# Substitutions in a minibinder against a Paraglaciecola PBP domain-containing protein

The target is a PBP domain-containing protein from Paraglaciecola.

Target sequence: MNYLRNLLLFVLIPISTDVFCERIYVVVNENNVQEIDAEVVKQIYSDKVSFWKNGEGILVFELPVKSNAREKFAQNILNKSAISTQRDWSNRFVNNTIKNEVKMKPQRLVAKFVSLKESAIGYVSESEINNLNGLKIVMIID

Starting binder sequence: MSREDYMRRLRKYIRKFRRYERRMARKRMSREERARVRTKMKAVRSTMREVEREIESGSPNVENYVDDLVELIKELLQ

The predicted pose of the binder on its target:
Amino acid sequence: MNYLRNLLLFVLIPISTDVFCERIYVVVNENNVQEIDAEVVKQIYSDKVSFWKNGEGILVFELPVKSNAREKFAQNILNKSAISTQRDWSNRFVNNTIKNEVKMKPQRLVAKFVSLKESAIGYVSESEINNLNGLKIVMIID
Amino acid sequence: MSREDYMRRLRKYIRKFRRYERRMARKRMSREERARVRTKMKAVRSTMREVEREIESGSPNVENYVDDLVELIKELLQ
């Protein structure tokens, strides 16, 4: 009797092991009216698209290469490690082939810069953002 | 950059931000425009509080925080 009761308690308490994988918000300025899906985000961060449809240049925010949020974004959007995506940006700089303006900022600042600049795109984990004022979420990565 | 140099730059841009705040407080604008301006000023203010905490704690990263704040104010003023 006690064995069966204890077994049911274990079954009734599902524990998600995904607590380490914070949700990532891909964000743009609230006044950016672009239609943005995962393919557009991939093209921007692969440096294949560098202008919004209104002709304004895209300002791309990247996180530091050691960030867990950057690793998750790179794997989900680009199917690459964060280190590999950093190498890609570095190669584009060195070869003078880079099309986008790219800025690396600590995660705590990305939302602030995107809220100030209509042409900006960035991504942040949900734990690093207190509110979404001035922002529009265009993609969520679970 | 010396402590004196980045502190002088910090004071310069805080003064520029305070002038911006006064201009926006007097400027005629729609309710929607005022809300957008308020959001941008809040972003700068929260970053100013971060810099203040770093200075008070004696952090080795203060210059980086000052640089980030100055850049944020520059973006606001453009």

All structures, and all judgments of whether a substitution strengthens, weakens or preserves binding, are computed rather than measured.

## Mutant 1: K16E

K16, in the binder's first helix, makes no steady contact with the target. For the K16E mutant, predicted affinity stays about level with that of the starting design, which remains the running best. E16 also has no lasting partner on the target, which probably explains why reversing the charge matters so little.

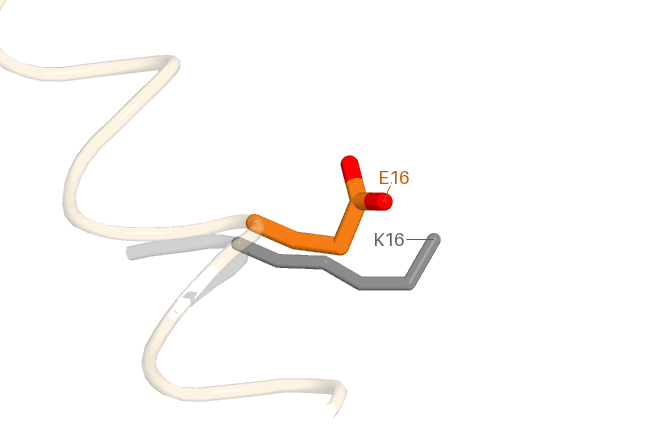
K16E, with the old side chain in gray and the new in orange; target residues, blue in the close-ups, are too distant to appear here. The close-ups each come from a single predicted structure, whose polar contacts are dashed; the text follows the consensus of the predictions, so the two can differ.

## Mutant 2: Y65E

Y65, in the binder's third helix, lies against target R108. The Y65E substitution leaves predicted affinity essentially unaltered and is not kept. E65 forms a salt bridge with R108, while binder D68 loses its own bridge to that arginine, so the gain and the loss may cancel.

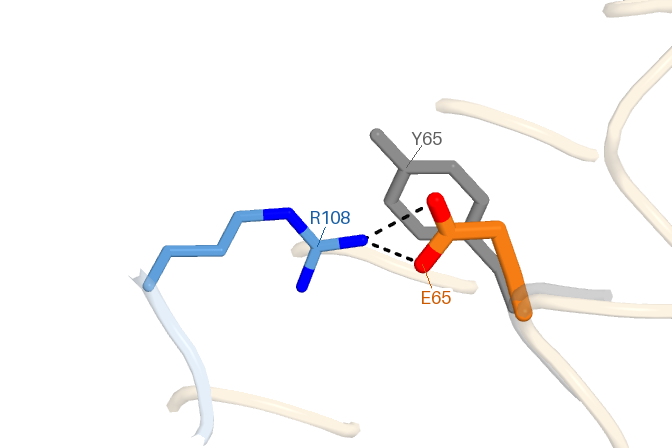
Y65E beside target R108.

## Mutant 3: A43N

A43, in the binder's second helix, rests its methyl group on target K112. Calculations indicate that A43N strongly disfavors complex formation. The mutant cannot be placed reliably on the target. A likely reason is that the helix approaches too closely here to accommodate a larger, polar amide.

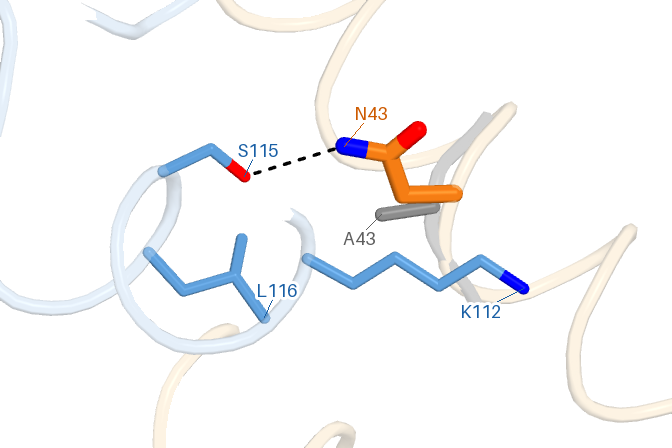
A43N with target K112, S115 and L116.

## Mutant 4: A43Y

A43Y replaces the same binder alanine, next to target K112, with an aromatic residue. One would expect this mutant to bind far more weakly than the running best. Again no dependable bound arrangement emerges. Since an amide and a ring both fare badly, size is the probable obstacle, and A43 stays.

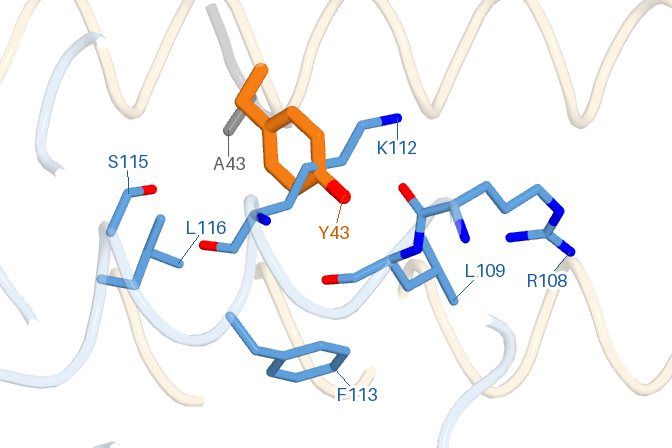
A43Y, overlaid on the running best's pose, with target R108, L109, K112, F113, S115 and L116.

## Mutant 5: Y65N

Y65N exchanges the binder ring that lies on target R108 for a short amide. Predicted affinity falls relative to the running best. N65 hydrogen-bonds to R108, and binder D68 again loses its salt bridge to that residue. Asparagine may compensate poorly because it offers neither the reach of a longer side chain nor a charge.

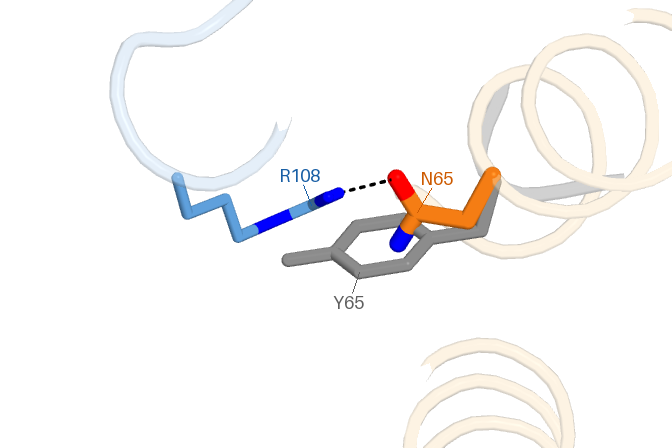
Y65N beside target R108.

## Mutant 6: E75F

E75, in the binder's third helix, lies against target F113 and L116. The E75F substitution greatly increases predicted affinity, and this mutant becomes the running best. F75 keeps both neighbors and also reaches target L59, F61, K103 and K117. A ring probably suits this largely nonpolar patch better than a carboxylate, which is costly to remove from water. The gain comes despite the loss of the salt bridge from binder D68 to target R108.

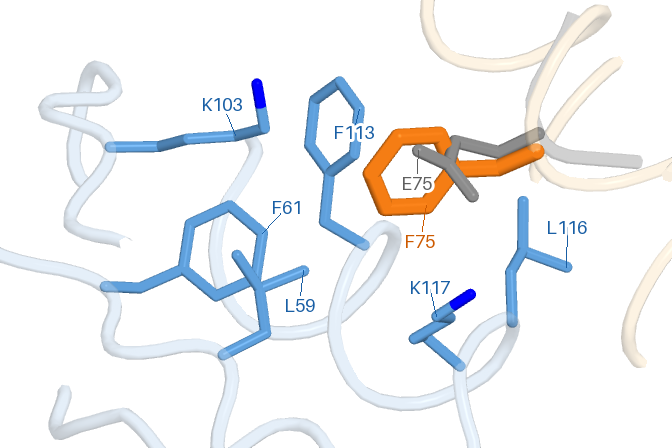
E75F among target L59, F61, K103, F113, L116 and K117.

## Mutant 7: E71I

Binder E71, one helical turn from F75, forms salt bridges with target K103 and K105 and touches F113. By calculation, E71I strongly disfavors complex formation, and it is set aside. No trustworthy model of the complex results. Isoleucine cannot pair with either lysine, which plausibly removes an important anchor.

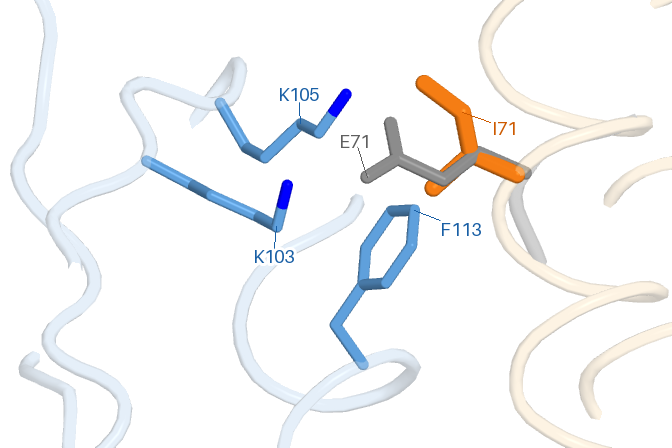
E71I, overlaid on the running best's pose, with target K103, K105 and F113.

## Mutant 8: Y65Q

Y65Q puts glutamine where the binder's tyrosine meets target R108. One would expect the mutant to bind about as tightly as the running best, which keeps Y65. Q65 only grazes R108, so the ring appears dispensable. Glutamine shares the length of the tolerated glutamate, although comparison with the shorter asparagine is imperfect now that F75 is present.

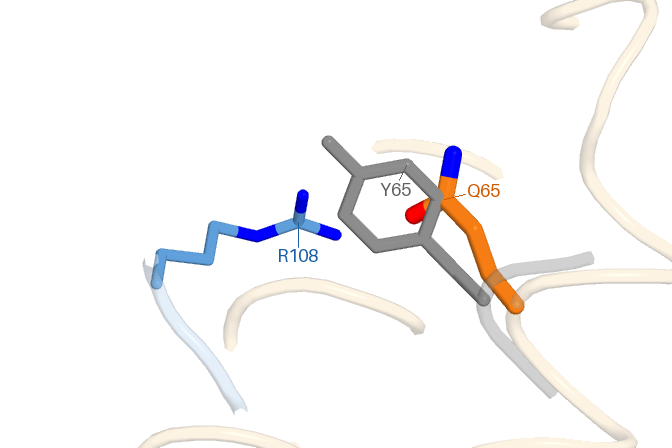
Y65Q beside target R108.

## Mutant 9: K40V

K40, in the binder's second helix, leans on target L116. For the K40V mutant, predicted affinity falls sharply, and K40 is retained. The mutant's position on the target is too uncertain to assign contacts. Valine may be too short to replace the hydrocarbon stretch of lysine, and its branching near the backbone suits helices poorly.

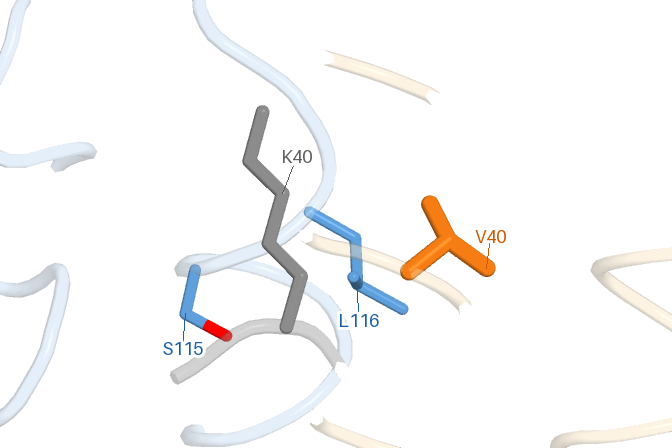
K40V with target S115 and L116.

## Mutant 10: L76A

In the running best, L76 sits near the end of the third helix and presses on target L116. The L76A substitution increases predicted affinity and is carried forward with F75. A76 only brushes L116. Binder R36 also loses its contact with target E30, binder T39 its packing against target N133, and binder E50 its salt bridge to target K112. These losses do not explain the gain, though a smaller residue might ease crowding beside F75.

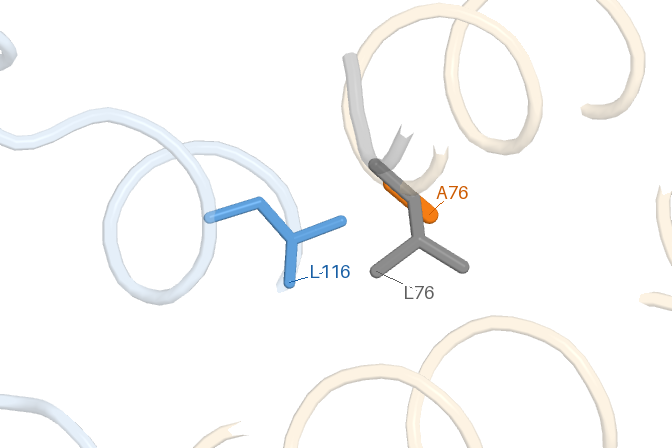
L76A beside target L116.

## Mutant 11: T39I

T39, in the binder's second helix, now only skims target S115, N133 and G134. Calculations indicate that T39I favors complex formation, so I39 joins F75 and A76 in the running best. The isoleucine settles against G134 in a target loop. Glycine leaves the backbone accessible, and a larger nonpolar side chain probably covers it better than threonine does.

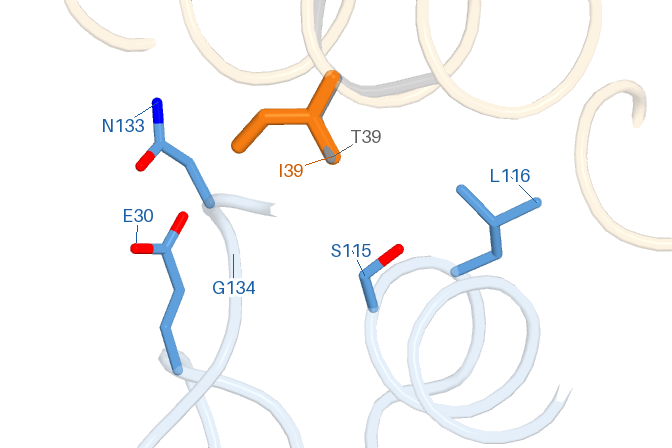
T39I with target E30, S115, L116, N133 and G134.

## Mutant 12: E71Q

E71Q keeps the shape but removes the charge of the binder glutamate that pairs with target K103 and K105 and touches F113. One would expect this mutant to bind more weakly than the running best. Q71 still touches F113 but forms neither salt bridge, which points to charge as the useful property here.

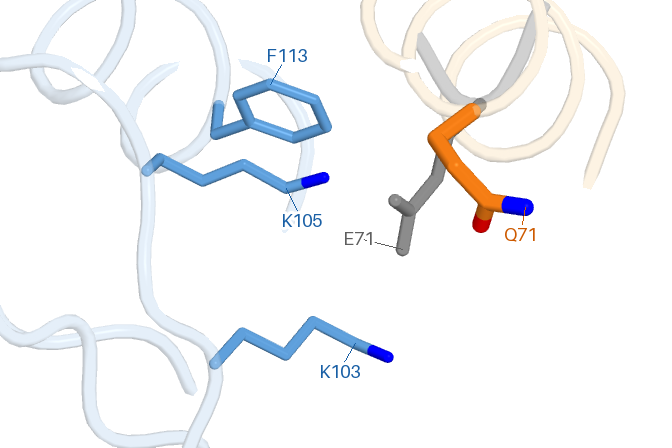
E71Q with target K103, K105 and F113.

## Mutant 13: E50Q

E50, in the binder's second helix, lies along target R108 and forms a salt bridge with it. For the E50Q mutant, modelled affinity drops below that of the running best. Q50 makes only glancing contact with target R108 and L109, suggesting that the charge holds this side chain against the arginine.

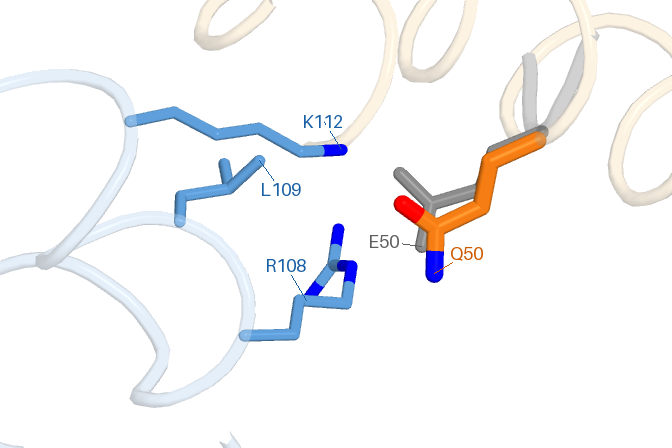
E50Q with target R108, L109 and K112.

## Mutant 14: K12R

K12, in the binder's first helix, has no persistent target contact. The K12R substitution makes no appreciable difference to predicted affinity and is not adopted. R12 keeps the positive charge and likewise stays out of the interface, so the target presumably meets the same surface.

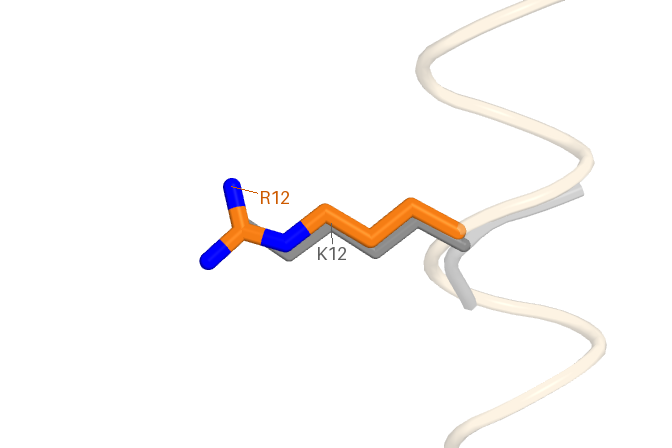
K12R, with no target residue near enough to draw.

## Mutant 15: A76L

A76L returns leucine to the binder position where alanine lightly touches target L116. Calculations indicate that this reversal disfavors complex formation, so A76 stays. L76 presses on L116 again, binder R36 regains target E30, binder E50 regains its bridge to target K112, and binder E71 adds packing against target K103. The preference for alanine thus holds with either T39 or I39, and the added contacts do not account for it.

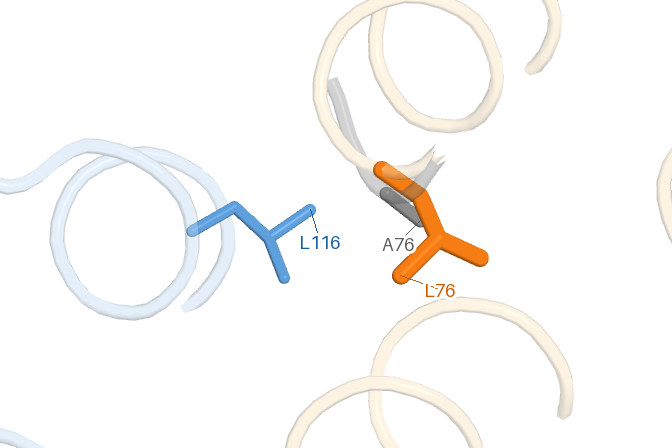
A76L beside target L116.

## Mutant 16: E71M

E71M places a flexible, nonpolar chain where the binder's glutamate meets target K103, K105 and F113. Weaker binding than that of the running best is expected. M71 lies against all three residues and target F61, but forms no salt bridges. Elsewhere, binder E50 gains a bridge to target K112, and binder F75 loses contact with target K103. As with isoleucine and glutamine, the missing charge is the likely cost.

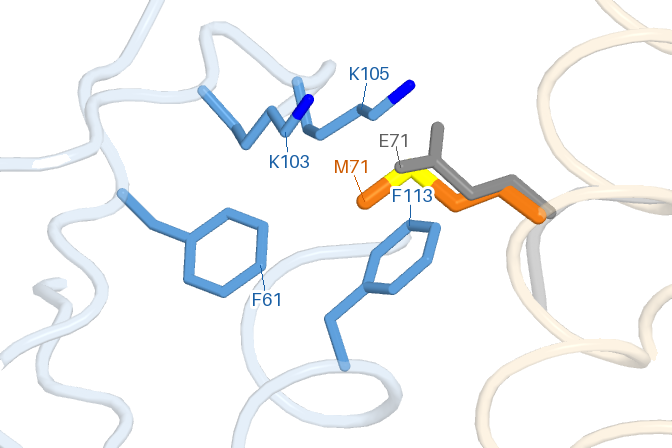
E71M with target F61, K103, K105 and F113.

## Mutant 17: K40R

K40R puts arginine in place of the binder lysine that leans on target L116. Predicted affinity stays roughly level, and the running best is unchanged. R40 makes the same contact. Taken with the valine result, this suggests that the position needs a long side chain, although these mutants do not separate length from positive charge.

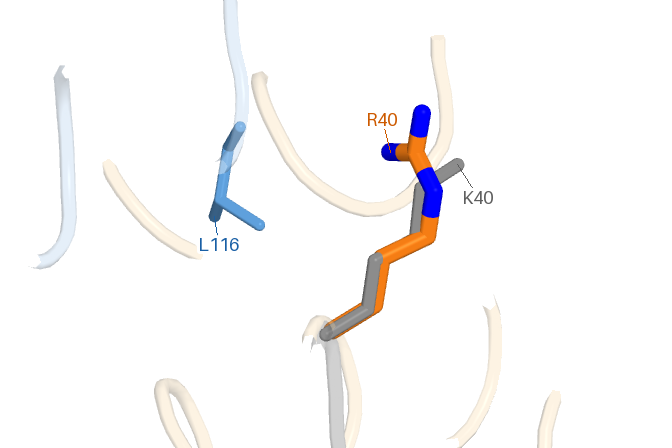
K40R beside target L116.

## Mutant 18: S46Y

S46, in the binder's second helix, hydrogen-bonds to target K112. The S46Y substitution greatly decreases predicted affinity and is discarded. Y46 lies against K112 without the hydrogen bond, and binder T47 loses its own bond to that lysine. The bulky ring probably disrupts a close polar fit.

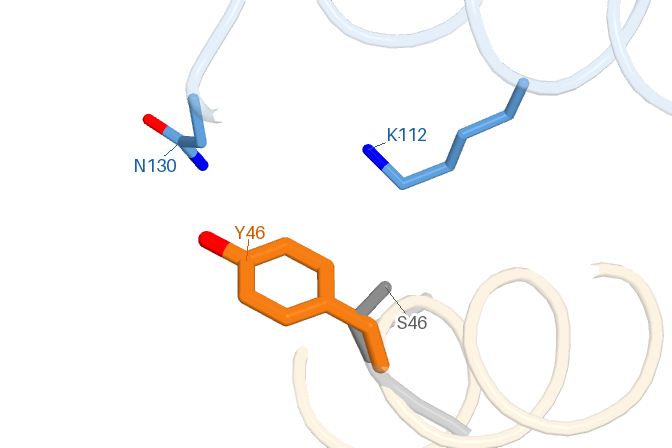
S46Y with target K112 and N130.

## The final design

The best design overall carries T39I, E75F and L76A. It is predicted to bind far better than the starting design, and its interface is modelled with confidence.

Final binder sequence: MSREDYMRRLRKYIRKFRRYERRMARKRMSREERARVRIKMKAVRSTMREVEREIESGSPNVENYVDDLVELIKFALQ

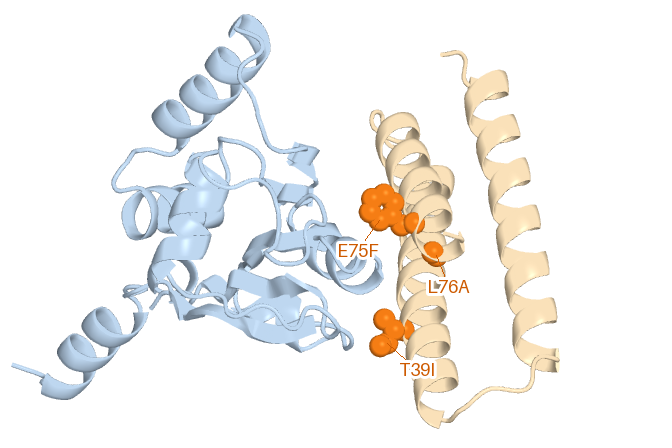
The final complex, with the target in pale blue, the binder in pale orange and the side chains changed by T39I, E75F and L76A as orange spheres.

## What this target wants from a binder

The predictions favor nonpolar cover for the target patch formed by L59, F61, F113 and L116. Binder F75 provides the largest gain there, beside L72, which is not varied. Isoleucine is preferred to threonine at binder position 39, and alanine to leucine at 76, while position 40 accepts a long lysine or arginine against target L116.

Around this patch, the predictions favor acidic partners for basic residues: binder E71 for target K103 and K105, and binder E50 for target R108. Binder D68 also pairs with target K105, though it is not tested. Target K112 appears best served by small binder residues, with A43 against it and S46 and T47 supplying hydrogen bonds. Binder position 65 tolerates tyrosine, glutamate or glutamine, and the substitutions tried at 12 and 16 matter little.

The predictions argue against bulk at binder positions 43 and 46, valine at 40, asparagine at 65, and loss of charge at 50 or 71. As L76 and M71 show, extra contacts alone do not ensure tighter predicted binding.